# Editing a nanobody against an acyl carrier protein

The surface this nanobody covers is a greasy helix face and an adjoining acidic stretch on an acyl carrier protein from Eubacteriales. The changes in binding described here, like the structures, are computed rather than measured.

Target sequence: MDRNEILNKLREIFSDKLKIVSNPEMVNESTNLSTDYNIDSMKVISLIVELEELFGISIDSEDITIETLTEVGKLITFIENGK

Starting nanobody: QVQLVESGGGLVQAGGSLRLSCAASGNLRGIQIVGWYRQTPGSQRELVATIDAVDLIFAGNTNYVDSVKGRFTISGDNAKNTVYLQMSSLKPEDTAVYYCNLLNIGFVTRRVSSYWGQGTQVTVSS

The predicted pose of the binder on its target:
Amino acid sequence: MDRNEILNKLREIFSDKLKIVSNPEMVNESTNLSTDYNIDSMKVISLIVELEELFGISIDSEDITIETLTEVGKLITFIENGK
Amino acid sequence: QVQLVESGGGLVQAGGSLRLSCAASGNLRGIQIVGWYRQTPGSQRELVATIDAVDLIFAGNTNYVDSVKGRFTISGDNAKNTVYLQMSSLKPEDTAVYYCNLLNIGFVTRRVSSYWGQGTQVTVSS
Repeated sequence: MDRNEILNKLREIFSDKLKIVSNPEMVNESTNLSTDYNIDSMKVISLIVELEELFGISIDSEDITIETLTEVGKLITFIENGK
Repeated sequence: QVQLVESGGGLVQAGGSLRLSCAASGNLRGIQIVGWYRQTPGSQRELVATIDAVDLIFAGNTNYVDSVKGRFTISGDNAKNTVYLQMSSLKPEDTAVYYCNLLNIGFVTRRVSSYWGQGTQVTVSS
């Protein structure tokens, strides 16, 4: 899965599942969910569940920080390397 | 490391009540978000409620999805490291396997860890 495919799937999660983004096309690799959008604890836990289900990654066994989870470019790299 | 064990599920008539328990074993330092999820066959896990904690002290905010507001209450017992989901006014559509999830964010490392229980079945009959 290339970076554009990952980005598009993240846009769907942020817009459709988490409803934190009204215009998914504004999301790019420089987007920071913490500073650019109002993400709360309920959204953070939901994001992790969606990532595990969609990308098959295991947060338990992976070395991810909250910064990596919320900085879109870093999150894409994390997902890309999980393959 | 933390392990989660759910209990308290079972068969109950519509309008009835159940209390689910999620017992956490181990010690954690950081910020935690504990959530209850439910899942029916062929569907993704659906978030139900969350409670925030610090160092497994459950004094933080609670949140609920709209479909359970006023019927379900999430709470913690700090002496037992246990999170409860009190379910009342149960409906057949509440039938599912209920899972507990604990998300930990370390204070210094800022590492995110996610732990799941094995699930407990709740069946609400007509």

Numbering runs sequentially along each chain and follows no antibody scheme. The target's helix presents S41, M42, I45, I48 and V49, which the nanobody meets with I33 in CDR1, D52 in CDR2, L103 in CDR3 and framework residues including Y37 and L47. More of CDR3 follows the target from I59 and D60, through a loop containing D63, I64 and T65, to a helical turn at I66 and E67.

Each step edits the template, meaning the best nanobody so far, and is compared with it.

## Step 1: S114L

For the S114L variant, the predicted strength of binding grows. In CDR3, S114 lies against target I59 and makes a backbone hydrogen bond to target D60. Leucine trades these for contact with target I48, while binder L103 gains target I45 and binder Q44 loses its hydrogen bond to target K17. The likely benefit is that a longer, nonpolar side chain covers more of the greasy helix. S114L enters the template.

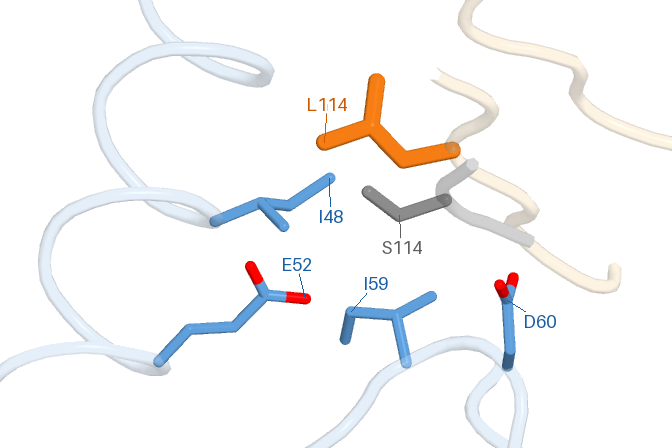
S114L near target I48, E52, I59 and D60, with the old side chain gray, the new one orange and target residues blue. Only one of the repeated predictions is pictured each time, with dashes for its possible hydrogen bonds; a bond that most other predictions lack is treated as absent in the text.

## Step 2: I105L + L114I

Relative to the template, I105L + L114I makes the predicted interaction weaker. In the template's CDR3, I105 rests on target I66 and L114 on target I48. The variant cannot be placed reliably, so its contacts are unknown. Leucine and isoleucine differ only in branching, which suggests that shape matters at one or both sites. The template is unchanged.

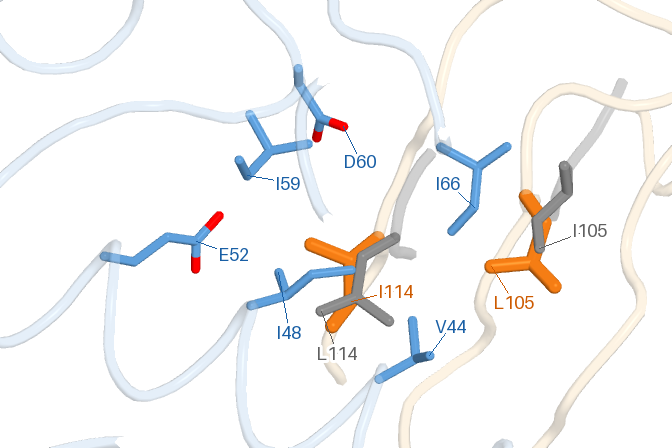
L114I and I105L with target V44, I48, E52, I59, D60 and I66.

## Step 3: F58Y + G106P + S113G

Carrying F58Y + G106P + S113G, the binder is essentially unchanged in predicted binding. Position 58 in CDR2 and position 106 in CDR3 have no consistent contact before or after, and G113 only grazes target D60. Binder R110 and V112 lose packing against target E67 and L69, respectively, at no evident net cost. These edits are not carried forward.

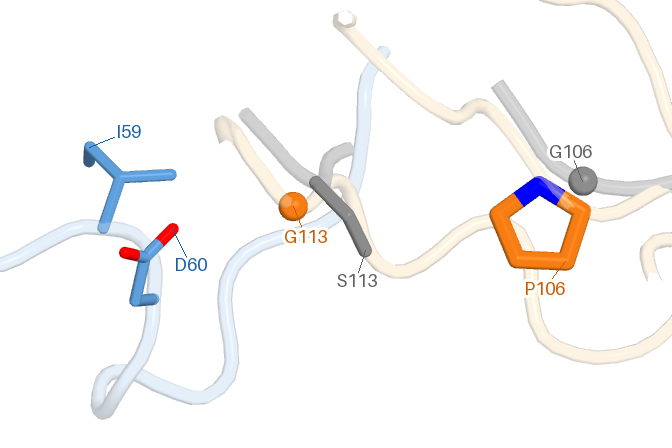
S113G and G106P with target I59 and D60.

## Step 4: R111K + V112S

Adding R111K + V112S to the binder should make binding weaker. In CDR3, R111 forms a salt bridge with target D63. V112 pairs its backbone with target I64 and nestles against target T65, I66 and L69. No dependable model of the new complex emerges. Lysine keeps the charge whereas serine gives up nonpolar bulk, making V112S a plausible but unproven cause. Both edits are dropped.

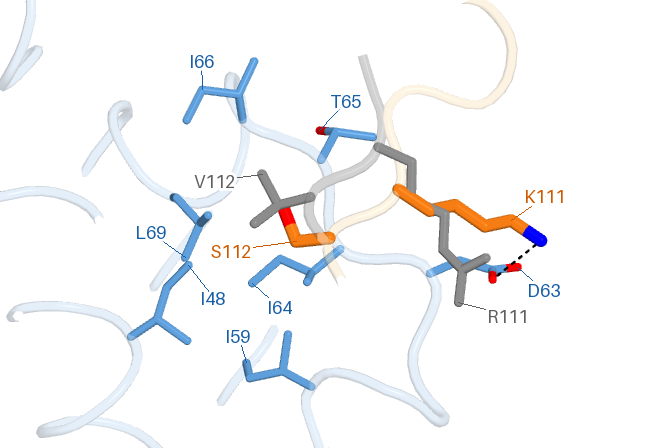
V112S and R111K with target I48, I59, D63 to I66 and L69.

## Step 5: I105W + R111N + S113R

Against the target, the I105W + R111N + S113R form is predicted to perform worse than the template. W105 keeps the contact with target I66 and reaches target D40, S41 and V44. N111 hydrogen-bonds to target D63, and the previously unengaged position 113 takes over the salt bridge.

However, binder R110 loses its backbone hydrogen bond to target I66 and its packing on target I66 and E67. The new contacts may come at the price of unseating this part of CDR3. The template stands.

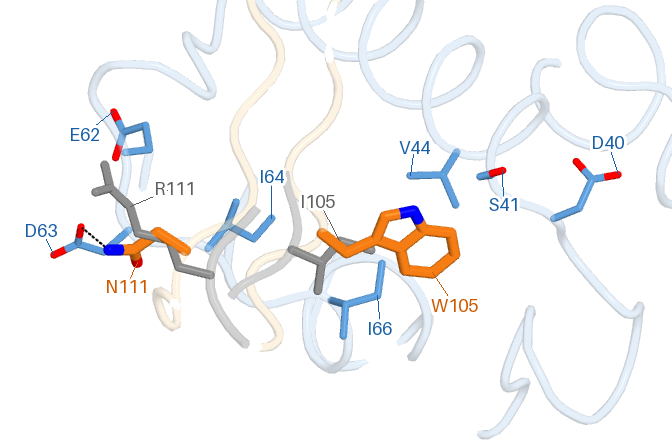
R111N and I105W with target D40, S41, V44, E62, D63, I64 and I66.

## Step 6: A53S + F107L + V108I

For the A53S + F107L + V108I variant, computed binding strength rises. Neither position 53 in CDR2 nor positions 107 and 108 in CDR3 hold a lasting contact, before or after. Elsewhere, binder V112 picks up target I59 and binder Q44 loses its hydrogen bond to target E53. The contacts offer no clear explanation, though an effect on loop shape is possible. All three edits join the template.

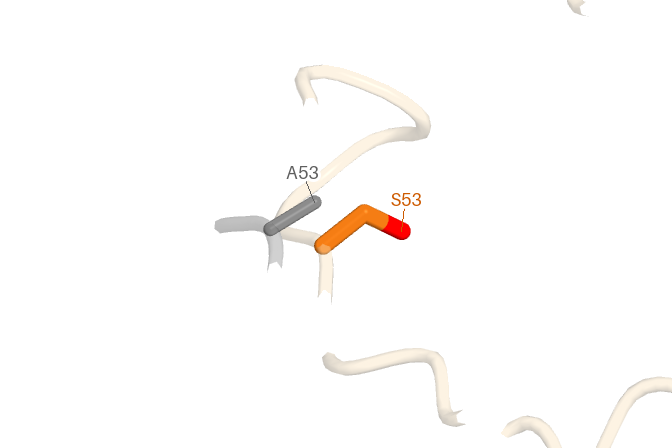
A53S, with no target residue close enough to draw.

## Step 7: V112F + Y115P

Relative to the template, V112F + Y115P makes the modelled interaction much weaker. V112 sits among target I59, T65, I66 and L69, while Y115, at the end of CDR3, brushes target D60. The variant's placement is uncertain. Phenylalanine may be too large for the valine's niche, and proline may distort the backbone beside binder L114. Neither is kept.

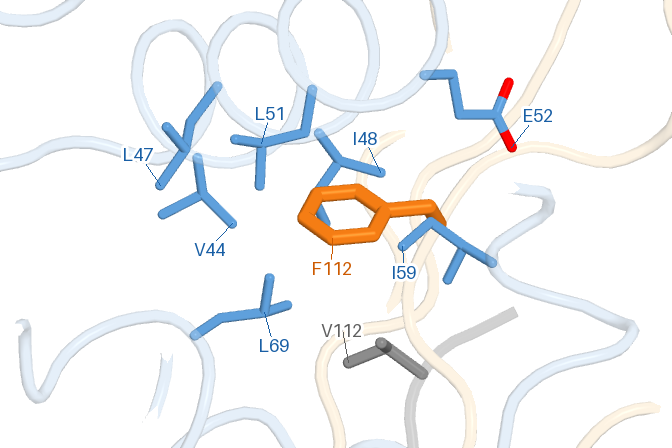
V112F, with the variant laid onto the template's pose, near target V44, L47, I48, L51, E52, I59 and L69.

## Step 8: I105M + R110Y + R111P

Carrying I105M + R110Y + R111P, the binder is severely impaired in predicted binding. In the template, I105 and R110 both touch target I66, and R110 and R111 form salt bridges with target E67 and D63. The variant has no trustworthy arrangement to inspect. Removing both positive charges beside an acidic surface is a likely cost, and proline could disturb the neighboring backbone pairing. The edits are discarded.

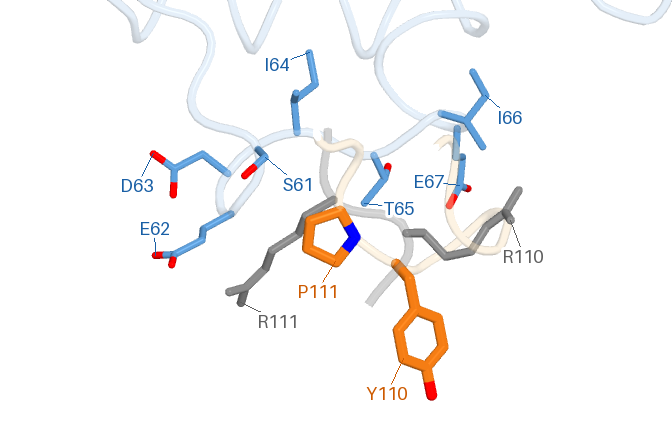
R110Y and R111P beside target S61 to E67.

## Step 9: T50D + I105Y

Adding T50D + I105Y is expected to make binding far weaker. T50 in CDR2 lightly touches target M42 and I45, and D50 grazes only M42. Y105 still meets target I66. Meanwhile, binder L47 loses target M42, binder D52 loses its hydrogen bond to target S41, and binder V112 loses target I59. A charge beside the greasy helix could explain the losses near position 50, although the tyrosine may contribute. The template stays as it is.

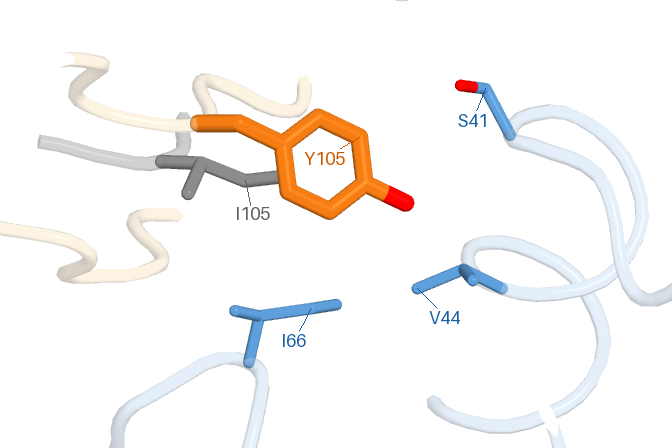
I105Y with target S41, V44 and I66.

## Step 10: D52Y + I105L

Against the target, the D52Y + I105L form is predicted to perform far worse than the template. Binder D52 hydrogen-bonds to target S41 at the start of the helix, a job suited to a short polar side chain. A bulky tyrosine may not fit there, but the variant's contacts cannot be established. I105L also alters a side chain lying on target I66, so the cause remains open. Both edits are set aside.

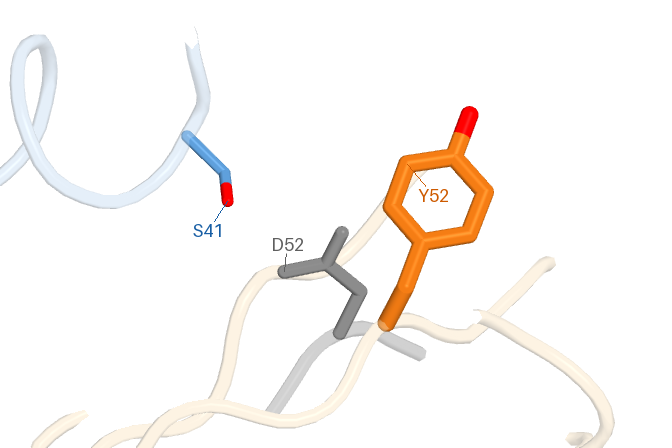
D52Y beside target S41.

## Step 11: D55N + G106P

For the D55N + G106P variant, the expected strength of binding increases. Neither position 55 in CDR2 nor position 106 in CDR3 engages the target consistently in either form, but binder R111 gains contact with target I64. Removing a negative charge may suit an acidic target, and proline may stiffen CDR3. G106P was also part of the neutral step 3, so neither edit can be credited alone. The template takes both.

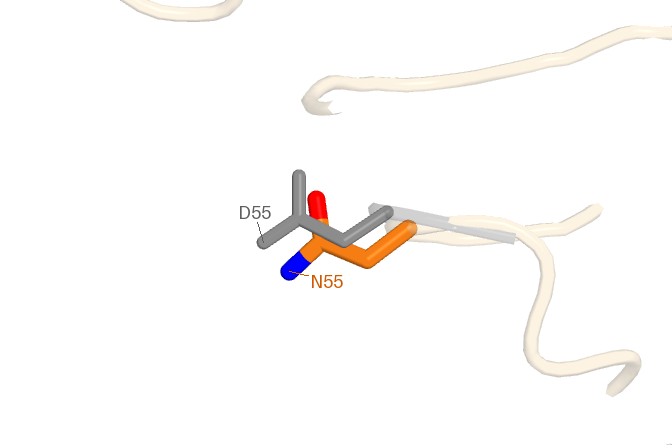
D55N, with no target residue near enough to be shown.

## Step 12: L103K + I105T

Relative to the template, L103K + I105T makes the predicted interaction far weaker. K103 retains the leucine's contacts with target I45 and I48, adds target V49 and forms a salt bridge with target E52. T105 leaves target I66 for target S41 and I45.

The binder shifts on the helix: its I31 and I33 move onto target M42, I33 leaves target S41 and V44, and its Y37 leaves target V49. The salt bridge apparently cannot repay the altered fit and a charge among nonpolar residues. The edits go no further.

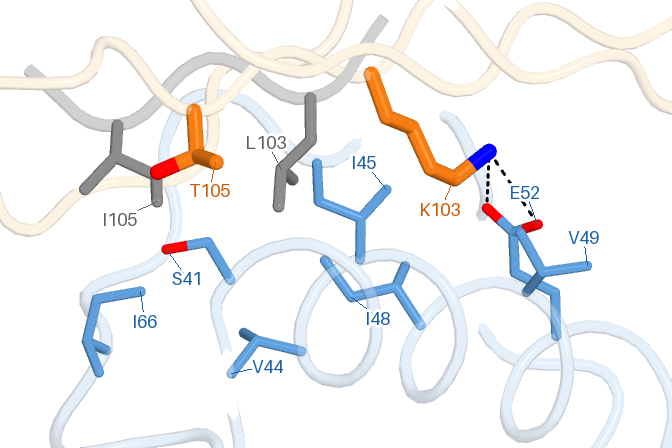
L103K and I105T with target S41, V44, I45, I48, V49, E52 and I66.

## Step 13: L103Q + R111Y + S113Y

Carrying L103Q + R111Y + S113Y, the binder is greatly impaired in computed binding, and its position on the target is unresolved. Glutamine puts a polar group where leucine covers target I45 and I48. Y111 cannot reproduce the salt bridge to target D63, and Y113 adds bulk where serine skims target I59 and D60. Any of these could be costly, and none is retained.

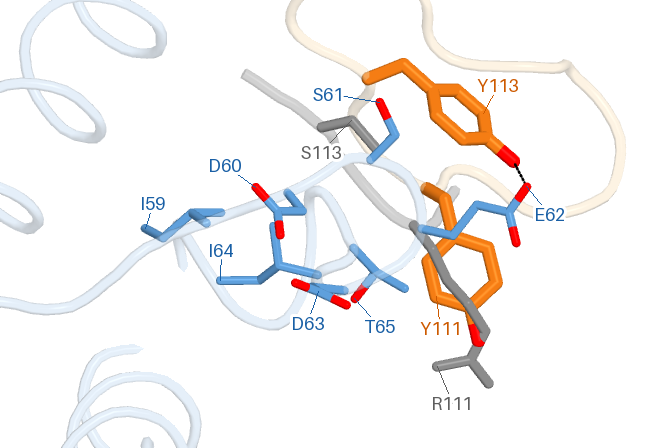
R111Y and S113Y along target I59 to T65.

## Step 14: L103F + R111V

Adding L103F + R111V should make binding much weaker. F103 keeps target I45 and I48 and extends to target V44. V111 still touches target D63 but loses the salt bridge and the contact with target I64. Binder I33 gives up target V44, and binder L114 trades target I45 for I59. The ring may displace its neighbors, the missing charge may matter, or both. The template is unchanged.

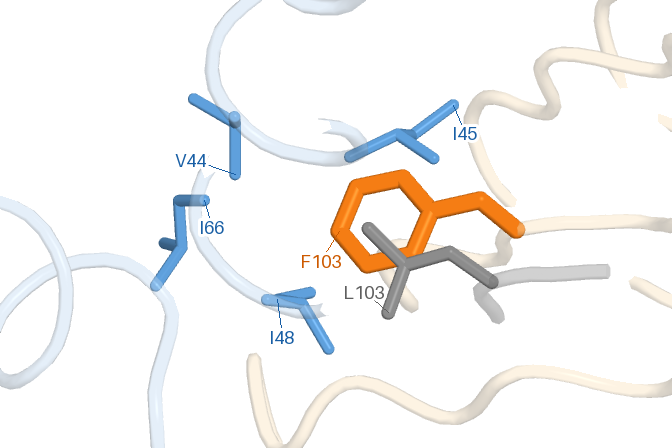
L103F among target V44, I45, I48 and I66.

## Step 15: R110E + R111K + S113N

Against the target, the R110E + R111K + S113N form is modelled to perform far worse than the template. K111 preserves the salt bridge to target D63 and hydrogen-bonds to the backbone of target D60, while N113 makes no stable contact. E110 only skims target I64 and T65, losing the backbone bond to target I66 and the salt bridge to target E67. Binder V112 also leaves target L69. Repulsion between E110 and the acidic surface is the likeliest explanation, though it is not tested alone. All three edits are dropped.

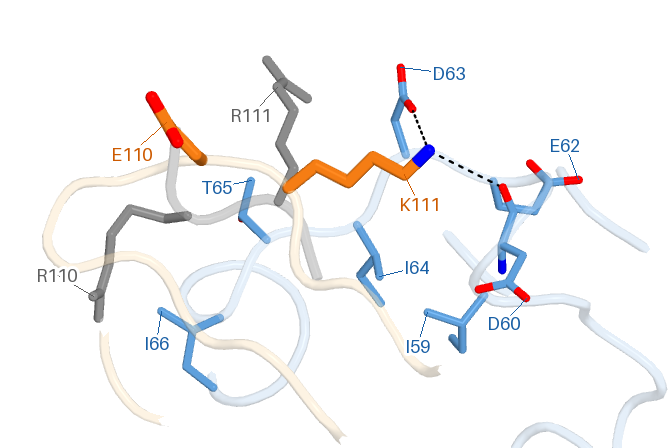
R111K and R110E with target I59, D60 and E62 to I66.

## Step 16: S53A + L56G + V112P

For the S53A + L56G + V112P variant, the predicted strength of binding shrinks. The CDR2 positions, 53 and 56, stay free of lasting contact. P112 touches target I48, T65 and I66 but loses target L69 and the backbone hydrogen bond to target I64. Contacts along the helix also rearrange, with binder L47 leaving target M42. Proline has no backbone NH to donate, which may explain the lost pairing, although the CDR2 edits could act indirectly. The template is kept.

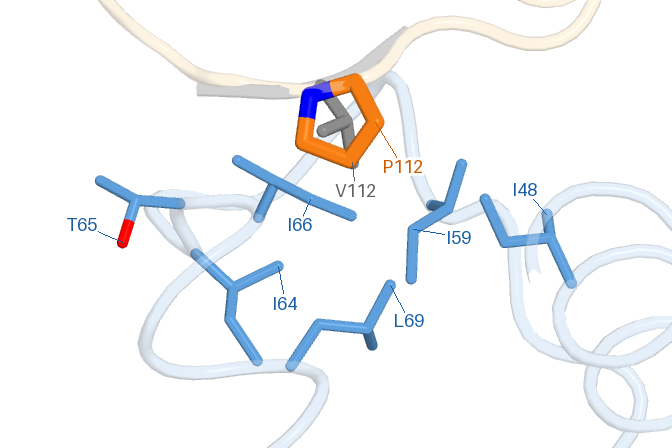
V112P with target I48, I59, I64, T65, I66 and L69.

## What this target wants from a binder

The best design carries A53S + D55N + G106P + F107L + V108I + S114L. It is predicted to bind far better than the starting nanobody, with moderate confidence in the modelled interface.

Final nanobody: QVQLVESGGGLVQAGGSLRLSCAASGNLRGIQIVGWYRQTPGSQRELVATIDSVNLIFAGNTNYVDSVKGRFTISGDNAKNTVYLQMSSLKPEDTAVYYCNLLNIPLITRRVSLYWGQGTQVTVSS

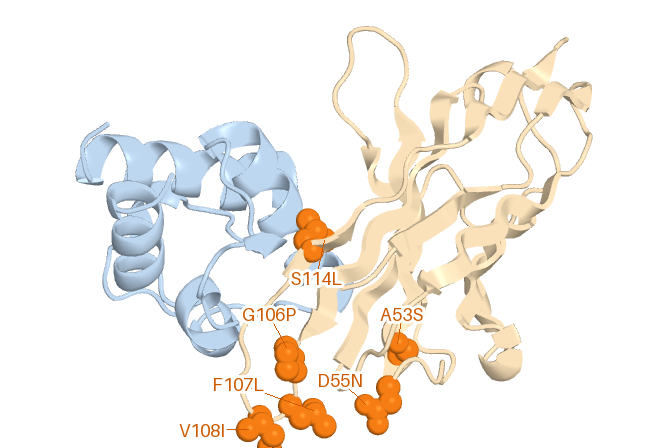
The final complex, with the target pale blue, the binder pale orange and side chains that differ from the start as orange spheres.

Over the target's helix, the predictions favor nonpolar side chains of moderate size. Binder L103 and L114 cover target I45 and I48, and leucine at 114 is the only edit whose benefit is seen in isolation. Binder I33, Y37, L47 and W116 extend this cover, while a short polar residue, binder D52, meets target S41.

Along the target's acidic stretch, they favor binder R110 and R111 opposite target E67 and D63, with the backbones of binder R110 and V112 paired to target I66 and I64. Compact, branched side chains, binder I105 and V112, suit the patch around target I66. Every variant altering position 103, 105, 110, 111 or 112 fares worse, although each carries more than one edit.

The predictions argue against charged or polar replacements over the greasy helix, aromatic bulk in snug sites, acid facing acid, and proline where the backbone pairs with the target. They leave more freedom at CDR positions without direct contact, where changes can help for reasons the contacts do not reveal.